# Side-chain swaps in a minibinder against 3-dehydroquinate dehydratase

The target is 3-dehydroquinate dehydratase from *Thalassospira*.

Target sequence: MKFAFIPVQERGQVDRLLENVARRLIAEGANLAGVVQVNAEREGARHCDMLVQVLPNGAQFDISQKLGNESRGCRLDVAALEEAVAAVGVSLENRPDIDLLVINKFGKHEAQGRGFRDLIAQMLMRDVPVLLGVNPLNRAAFDAFSGGEATELAADEDSIYFWCNEYRLQAV

Starting binder sequence: MRVPKPFSSKYAIRYLKEKYGVEPDEEFYEELKEAEKEGKFEAYILLRRYFRKKVGVDIEEVFR

Here is the predicted structure of the unmutated complex.
Amino acid sequence: MKFAFIPVQERGQVDRLLENVARRLIAEGANLAGVVQVNAEREGARHCDMLVQVLPNGAQFDISQKLGNESRGCRLDVAALEEAVAAVGVSLENRPDIDLLVINKFGKHEAQGRGFRDLIAQMLMRDVPVLLGVNPLNRAAFDAFSGGEATELAADEDSIYFWCNEYRLQAV
Amino acid sequence: MRVPKPFSSKYAIRYLKEKYGVEPDEEFYEELKEAEKEGKFEAYILLRRYFRKKVGVDIEEVFR
Repeated sequence: MKFAFIPVQERGQVDRLLENVARRLIAEGANLAGVVQVNAEREGARHCDMLVQVLPNGAQFDISQKLGNESRGCRLDVAALEEAVAAVGVSLENRPDIDLLVINKFGKHEAQGRGFRDLIAQMLMRDVPVLLGVNPLNRAAFDAFSGGEATELAADEDSIYFWCNEYRLQAV
Repeated sequence: MRVPKPFSSKYAIRYLKEKYGVEPDEEFYEELKEAEKEGKFEAYILLRRYFRKKVGVDIEEVFR
């Protein structure tokens, strides 16, 4: 099973690494699917936005929920997340040869059996490589889901890229 | 050119018996039943572990 995760220890670090690796692989001709979280922070922004972009160049979805005062953290917008899941599903209907599925993270919604969980499982059972981030708070649920079969990767762009490239080869 | 075969617990078990001569015991069949109640992916993970433990191969070989 071609399954790897990156422990999320700092906000934005893994998101940036996944975006960089995904864009690098796409530029090299890889057929990627899934979502990466893109930076939406702008000068003067008052909210912590969680924008995900459907790979390779699909729609963007704001999956963050606006909290009252901005001094509070970001919360997941479950409905927006499910819209992103549906969009990824649609993007796969006309793409038979996927080299890699990238999901920005296995989060609380996936830990509860929703969001991207079923798509991740489906692609893994079809021998499609999957790469995602895992927050420590959801590590136990992720380990239960993966059965300990996922490879832990360092939060290092070259290490992640090497793993992705190793599994990109097509059977002949 | 090649499309992976859909996962099937029955086919995986037959493949294990026929190719490697391994017969799962009753305890494993009960574990597989419980995993299948939870879902198809849970059964896939259990069988993947079993293949690696018993014969040292990845279950993906069966479905390629």

All structures and binding outcomes here are computed predictions, and none has been measured in an experiment.

## Y44L

Leucine replaces Y44 in helix 3 of the starting binder, which has no reliable placement on the target. Computed binding goes down, and the parent sequence is kept. The variant cannot be placed reliably either, so contacts offer no explanation.

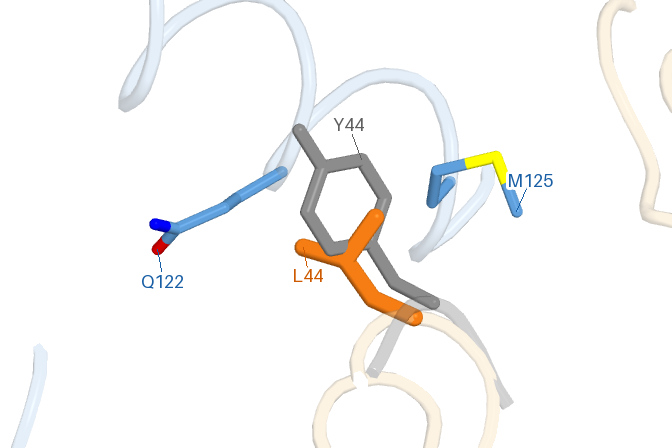
Y44L, with the old binder overlaid on the new pose, the old side chain gray, the new one orange, and target Q122 and M125 blue. These views use one predicted model apiece and draw its polar contacts as dashes; the text follows the consensus of the predictions, so the two can differ.

## E42Q

Binder E42, also in helix 3 and without assignable contacts, becomes glutamine. The swap is predicted to be beneficial, and this variant becomes the parent sequence. Q42 only grazes target R117, A144 and F145, so removing the negative charge may matter more than any new contact.

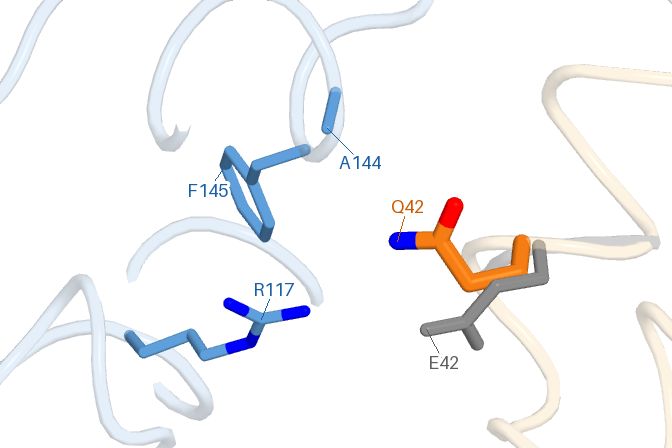
E42Q beside target R117, A144 and F145.

## R48Y and E60A

Binder R48, in helix 3, lies against target M1 and forms a salt bridge with target E149. Binder E60, in helix 4, touches the same methionine and hydrogen-bonds to its backbone, but sits near the like charge of target D127. With tyrosine and alanine in their respective places, the modelled interface improves greatly, and both swaps are carried forward.

Y48 now supplies the backbone hydrogen bond and rests against target M1 and E149, while A60 touches target D127. Nearby packing rearranges: binder Y44 gains contact with target M1 as binder F41 and I45 lose it. Aromatic packing and relief of repulsion at position 60 may both help, but their shares cannot be separated.

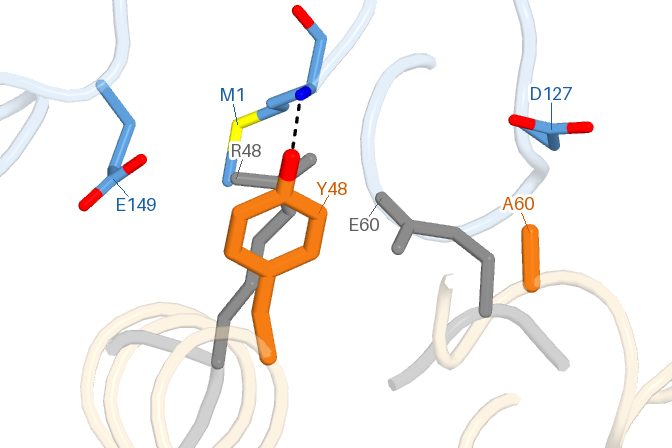
R48Y and E60A with target M1, D127 and E149.

## Y44F and A60Y

Binder Y44, which lies against target M1 and M125, loses its hydroxyl, while A60, beside target D127, grows into tyrosine. The variant is a poorer predicted binder and is set aside. F44 keeps both methionine contacts, and Y60 reaches target M1, M125 and D127 and hydrogen-bonds to the backbone of target L124. These contacts do not explain the decline, and either swap could be responsible.

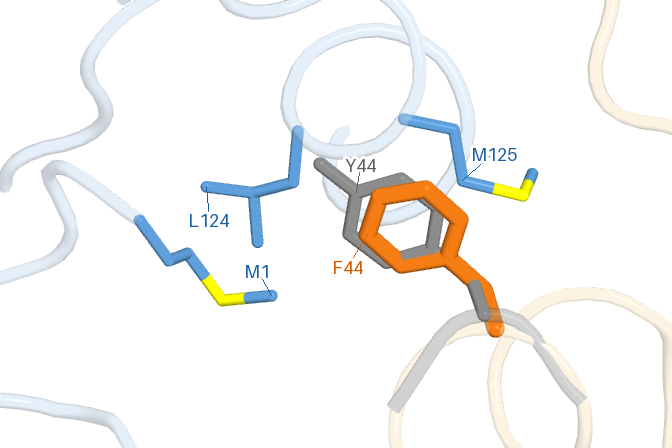
Y44F with target M1, L124 and M125.

## Y44V

Valine replaces binder Y44, removing the ring that meets target M1 and M125. Computed binding goes down sharply, and the binder no longer has a dependable pose. Valine is probably too short to reach both methionines, and its β-branched shape is unfavorable in a helix.

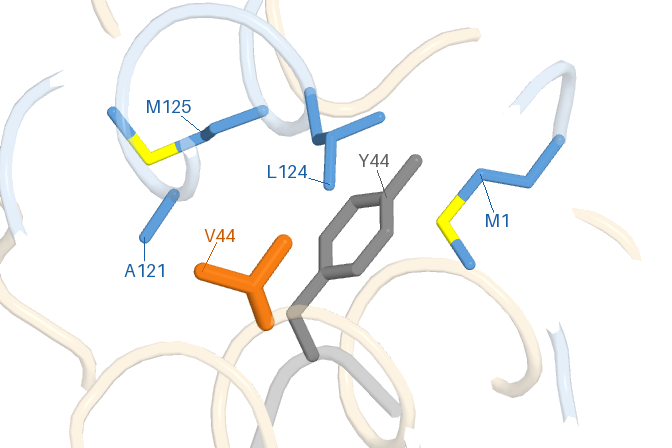
Y44V with target M1, A121, L124 and M125.

## Y44E

The same binder tyrosine, against target M1 and M125, becomes glutamate. This swap is predicted to be strongly deleterious. The binder's placement is again uncertain, plausibly because a carboxylate is costly to strip of water against nonpolar side chains.

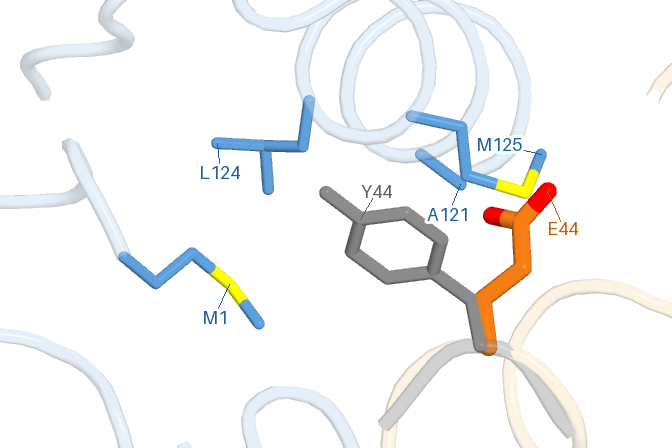
Y44E overlaid on the parent's pose, with target M1, A121, L124 and M125.

## I45V

Binder I45, in helix 3, touches target S146 and is shortened to valine. The swap is predicted to be neutral, and the parent sequence stays. V45 only brushes target M1, F145, S146, G147 and E149, while binder F41 picks up contact with target M1. Isoleucine's extra carbon appears to contribute little.

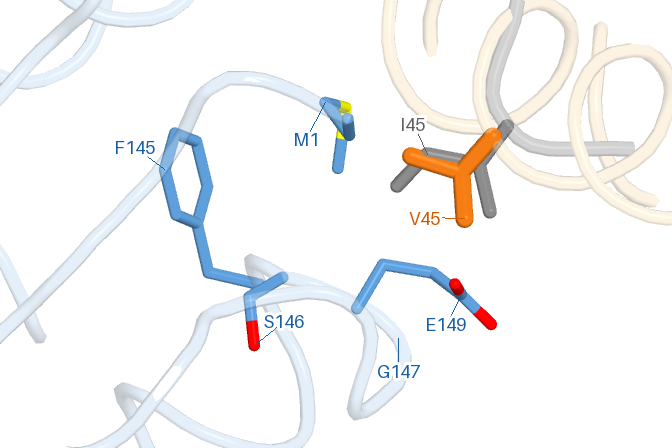
I45V with target M1, F145, S146, G147 and E149.

## F7R

Arginine replaces F7, a binder loop residue resting on target M125. The modelled interface deteriorates severely, leaving no trustworthy pose. Aromatic rings pair well with methionine, and a flexible, charged side chain is probably a poor substitute.

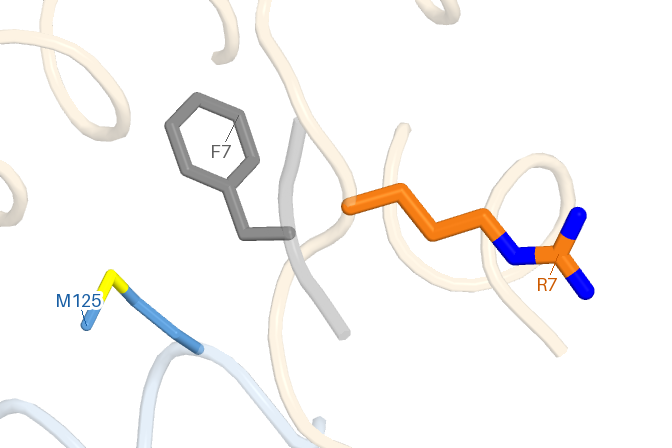
F7R overlaid on the parent's pose, with target M125.

## P4Q

Binder P4, a loop residue in glancing contact with target R126, becomes glutamine. Computed binding goes up, and Q4 joins the parent sequence. The glutamine has no persistent target contact, but neighboring binder V3 gains contact with target R126 and leaves target P96. The benefit may be indirect, with the loop settling differently once proline no longer constrains its backbone.

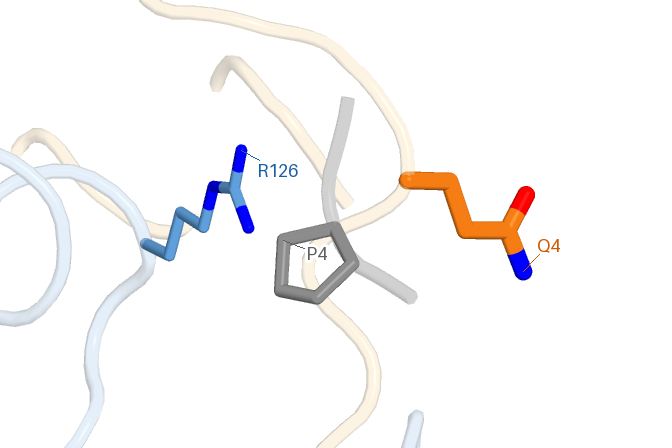
P4Q near target R126.

## F41I

Binder F41, in helix 3, sits on a hydrophobic patch formed by target A121, L124, M125 and F145. With isoleucine there, computed binding is essentially unchanged, and the swap is not kept. I41 loses target M125 but holds the rest of the patch, and binder I45 gains target M1. A bulky aliphatic side chain seems able to stand in for the ring.

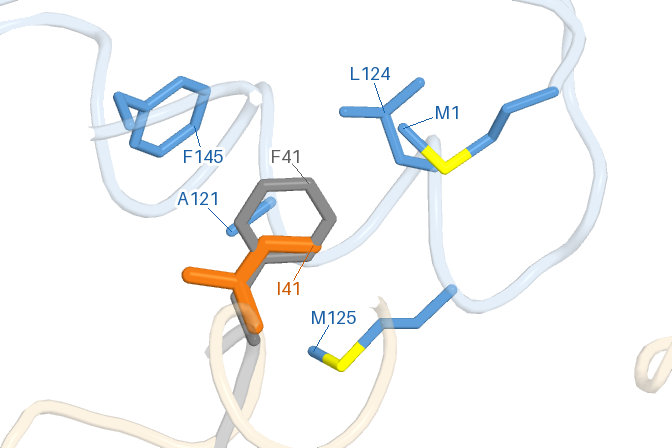
F41I with target M1, A121, L124, M125 and F145.

## R2I and F41Y

Binder R2, a loop residue touching target V172, becomes isoleucine, and F41 gains a hydroxyl on its hydrophobic patch. The variant is a far poorer predicted binder. I2 makes no lasting contact, whereas Y41 keeps the patch and hydrogen-bonds to the backbone of target F145. The pose shifts, and binder V3, K40 and Y44 lose target R126, M125 and M1, respectively. This variant alone cannot show which swap is responsible.

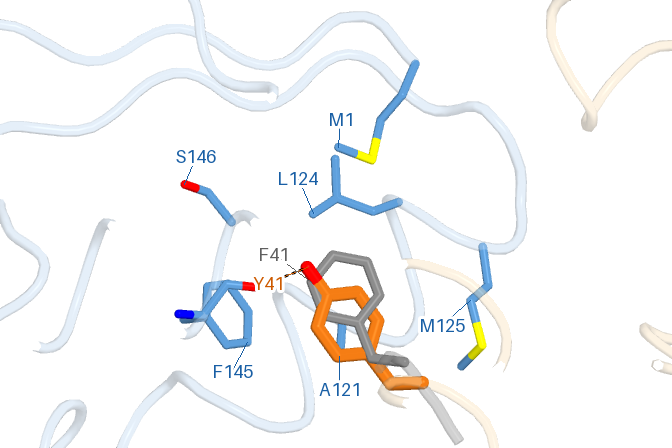
F41Y with target M1, A121, L124, M125, F145 and S146.

## Y48E

Glutamate replaces binder Y48, which contacts target M1 and E149 and hydrogen-bonds to that methionine's backbone. The modelled interface deteriorates. E48 keeps the hydrogen bond and the methionine contact, but brings a negative charge near target E149. Repulsion and loss of the ring's packing are the likely costs.

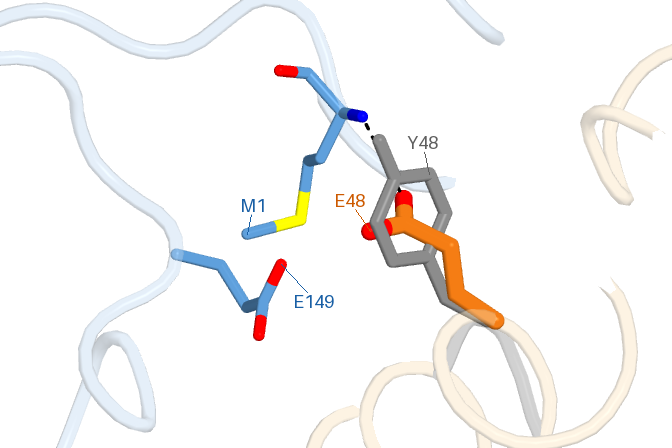
Y48E with target M1 and E149.

## F41Y

Binder F41, on target A121, L124, M125 and F145, becomes tyrosine with no accompanying swap. Computed binding goes down steeply, so this change alone could account for the earlier result with R2I.

Y41 again hydrogen-bonds to the backbone of target F145, but binder F7 and K40 lose target M125, and binder Y44 loses target M1. Accommodating the hydroxyl seems to pull the surrounding packing apart. A new hydrogen bond need not repay the contacts it displaces.

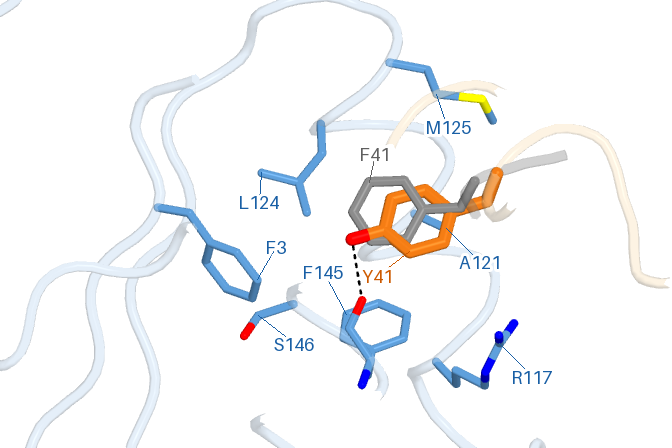
F41Y among target residues including A121, L124, M125 and F145.

## I45K

Binder I45, now lying against target S146 and G147, becomes lysine. The swap is predicted to be highly deleterious, and no reliable pose emerges. Given the earlier tolerance of valine, this site probably suits a compact nonpolar group and cannot accommodate a long, charged one.

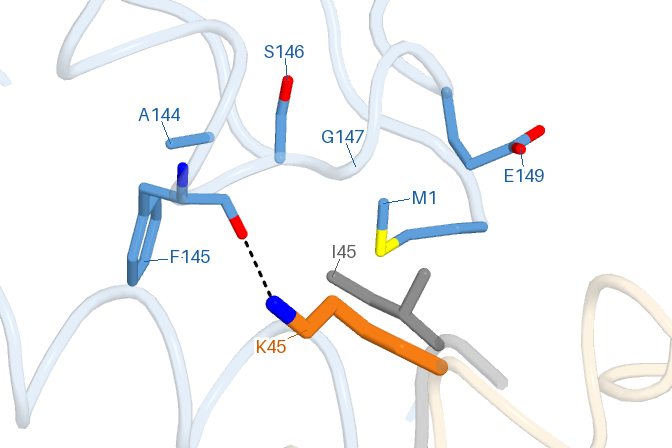
I45K with target M1, A144, F145, S146, G147 and E149.

## Q4F and Y48R

Binder Q4, which has no stable target partner, becomes phenylalanine, and Y48, against target M1 and E149, returns to arginine. The modelled interface deteriorates greatly. F4 meets target R126 and D127, while binder V3 loses target R126. R48 forms a salt bridge with target E149 but lacks the backbone hydrogen bond to target M1, and binder Y44 loses that methionine. Disturbance at either site could contribute.

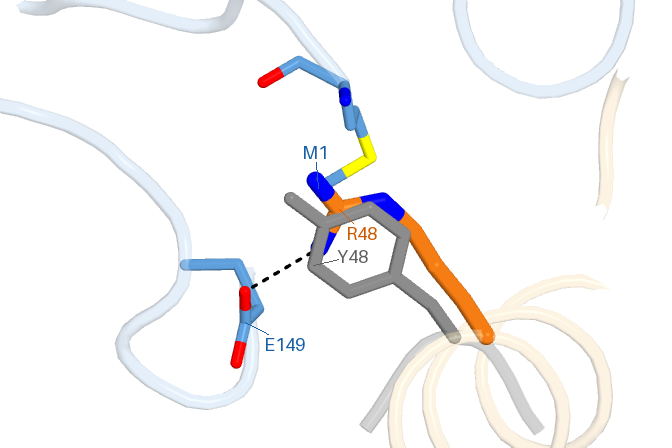
Y48R with target M1 and E149.

## Y48R and R64K

Arginine again replaces binder Y48 beside target M1 and E149, while lysine replaces the binder's terminal R64, which forms a salt bridge with target D127. The variant is a poorer predicted binder. K64 holds no consistent contact. R48 again trades the backbone hydrogen bond for a salt bridge, and binder Y44 loses target M1. The repetition suggests that tyrosine suits position 48 better, although Y48R is never tested alone.

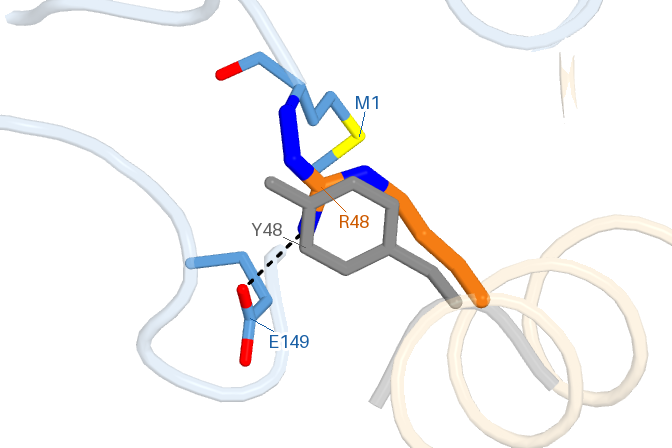
The Y48R swap beside target M1 and E149.

## F41V and Y44V

Valines replace binder F41, on the hydrophobic patch, and Y44, against target M1 and M125. Computed binding goes down drastically, and the binder cannot be placed with confidence. Lost nonpolar packing is the likely cause. Because Y44V alone is very damaging in an earlier parent sequence, the effect of F41V remains unknown.

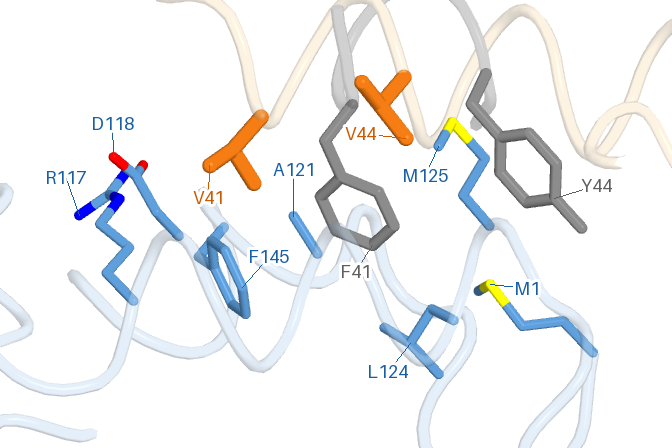
F41V and Y44V with target residues including M1, A121, L124, M125 and F145.

## The final sequence and what the predictions favor

The best variant carries P4Q, E42Q, R48Y and E60A. It is a far better predicted binder than the starting sequence, with a confidently modelled interface.

Final binder sequence: MRVQKPFSSKYAIRYLKEKYGVEPDEEFYEELKEAEKEGKFQAYILLYRYFRKKVGVDIAEVFR

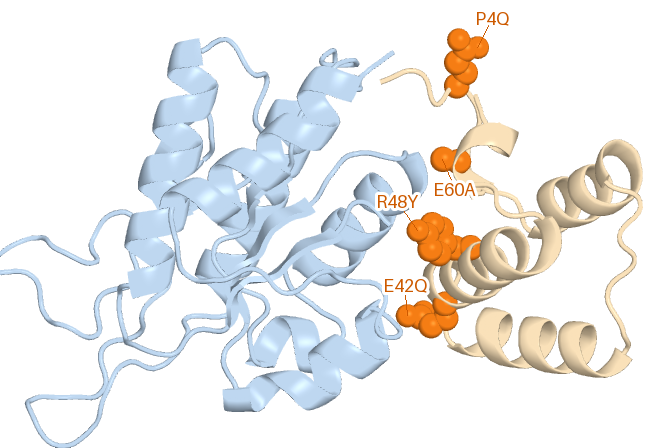
The final complex, with the target pale blue, the binder pale orange, and side chains that differ from the start as orange spheres.

The predictions favor a largely nonpolar face on binder helix 3, set against target M1, A121, L124, M125 and F145. On the binder, this means phenylalanine or isoleucine at 41, tyrosine at 44, and isoleucine or valine at 45, supported by the ring of F7. Tyrosine appears to suit position 48, where it combines packing with a backbone hydrogen bond.

Around this core, binder R49 and R52 form salt bridges with target E149, and binder R64 with target D127, though none is tested in isolation. Glutamine is favored at binder positions 4 and 42 despite little direct contact, and the best variant has a small, uncharged residue at 60.

The predictions disfavor the charged side chains tried at binder positions 7, 44 and 45, smaller aliphatic residues at 44, an acid at 48 beside target E149, and a tyrosine at 41, whose hydrogen bond comes with a loss of neighboring packing.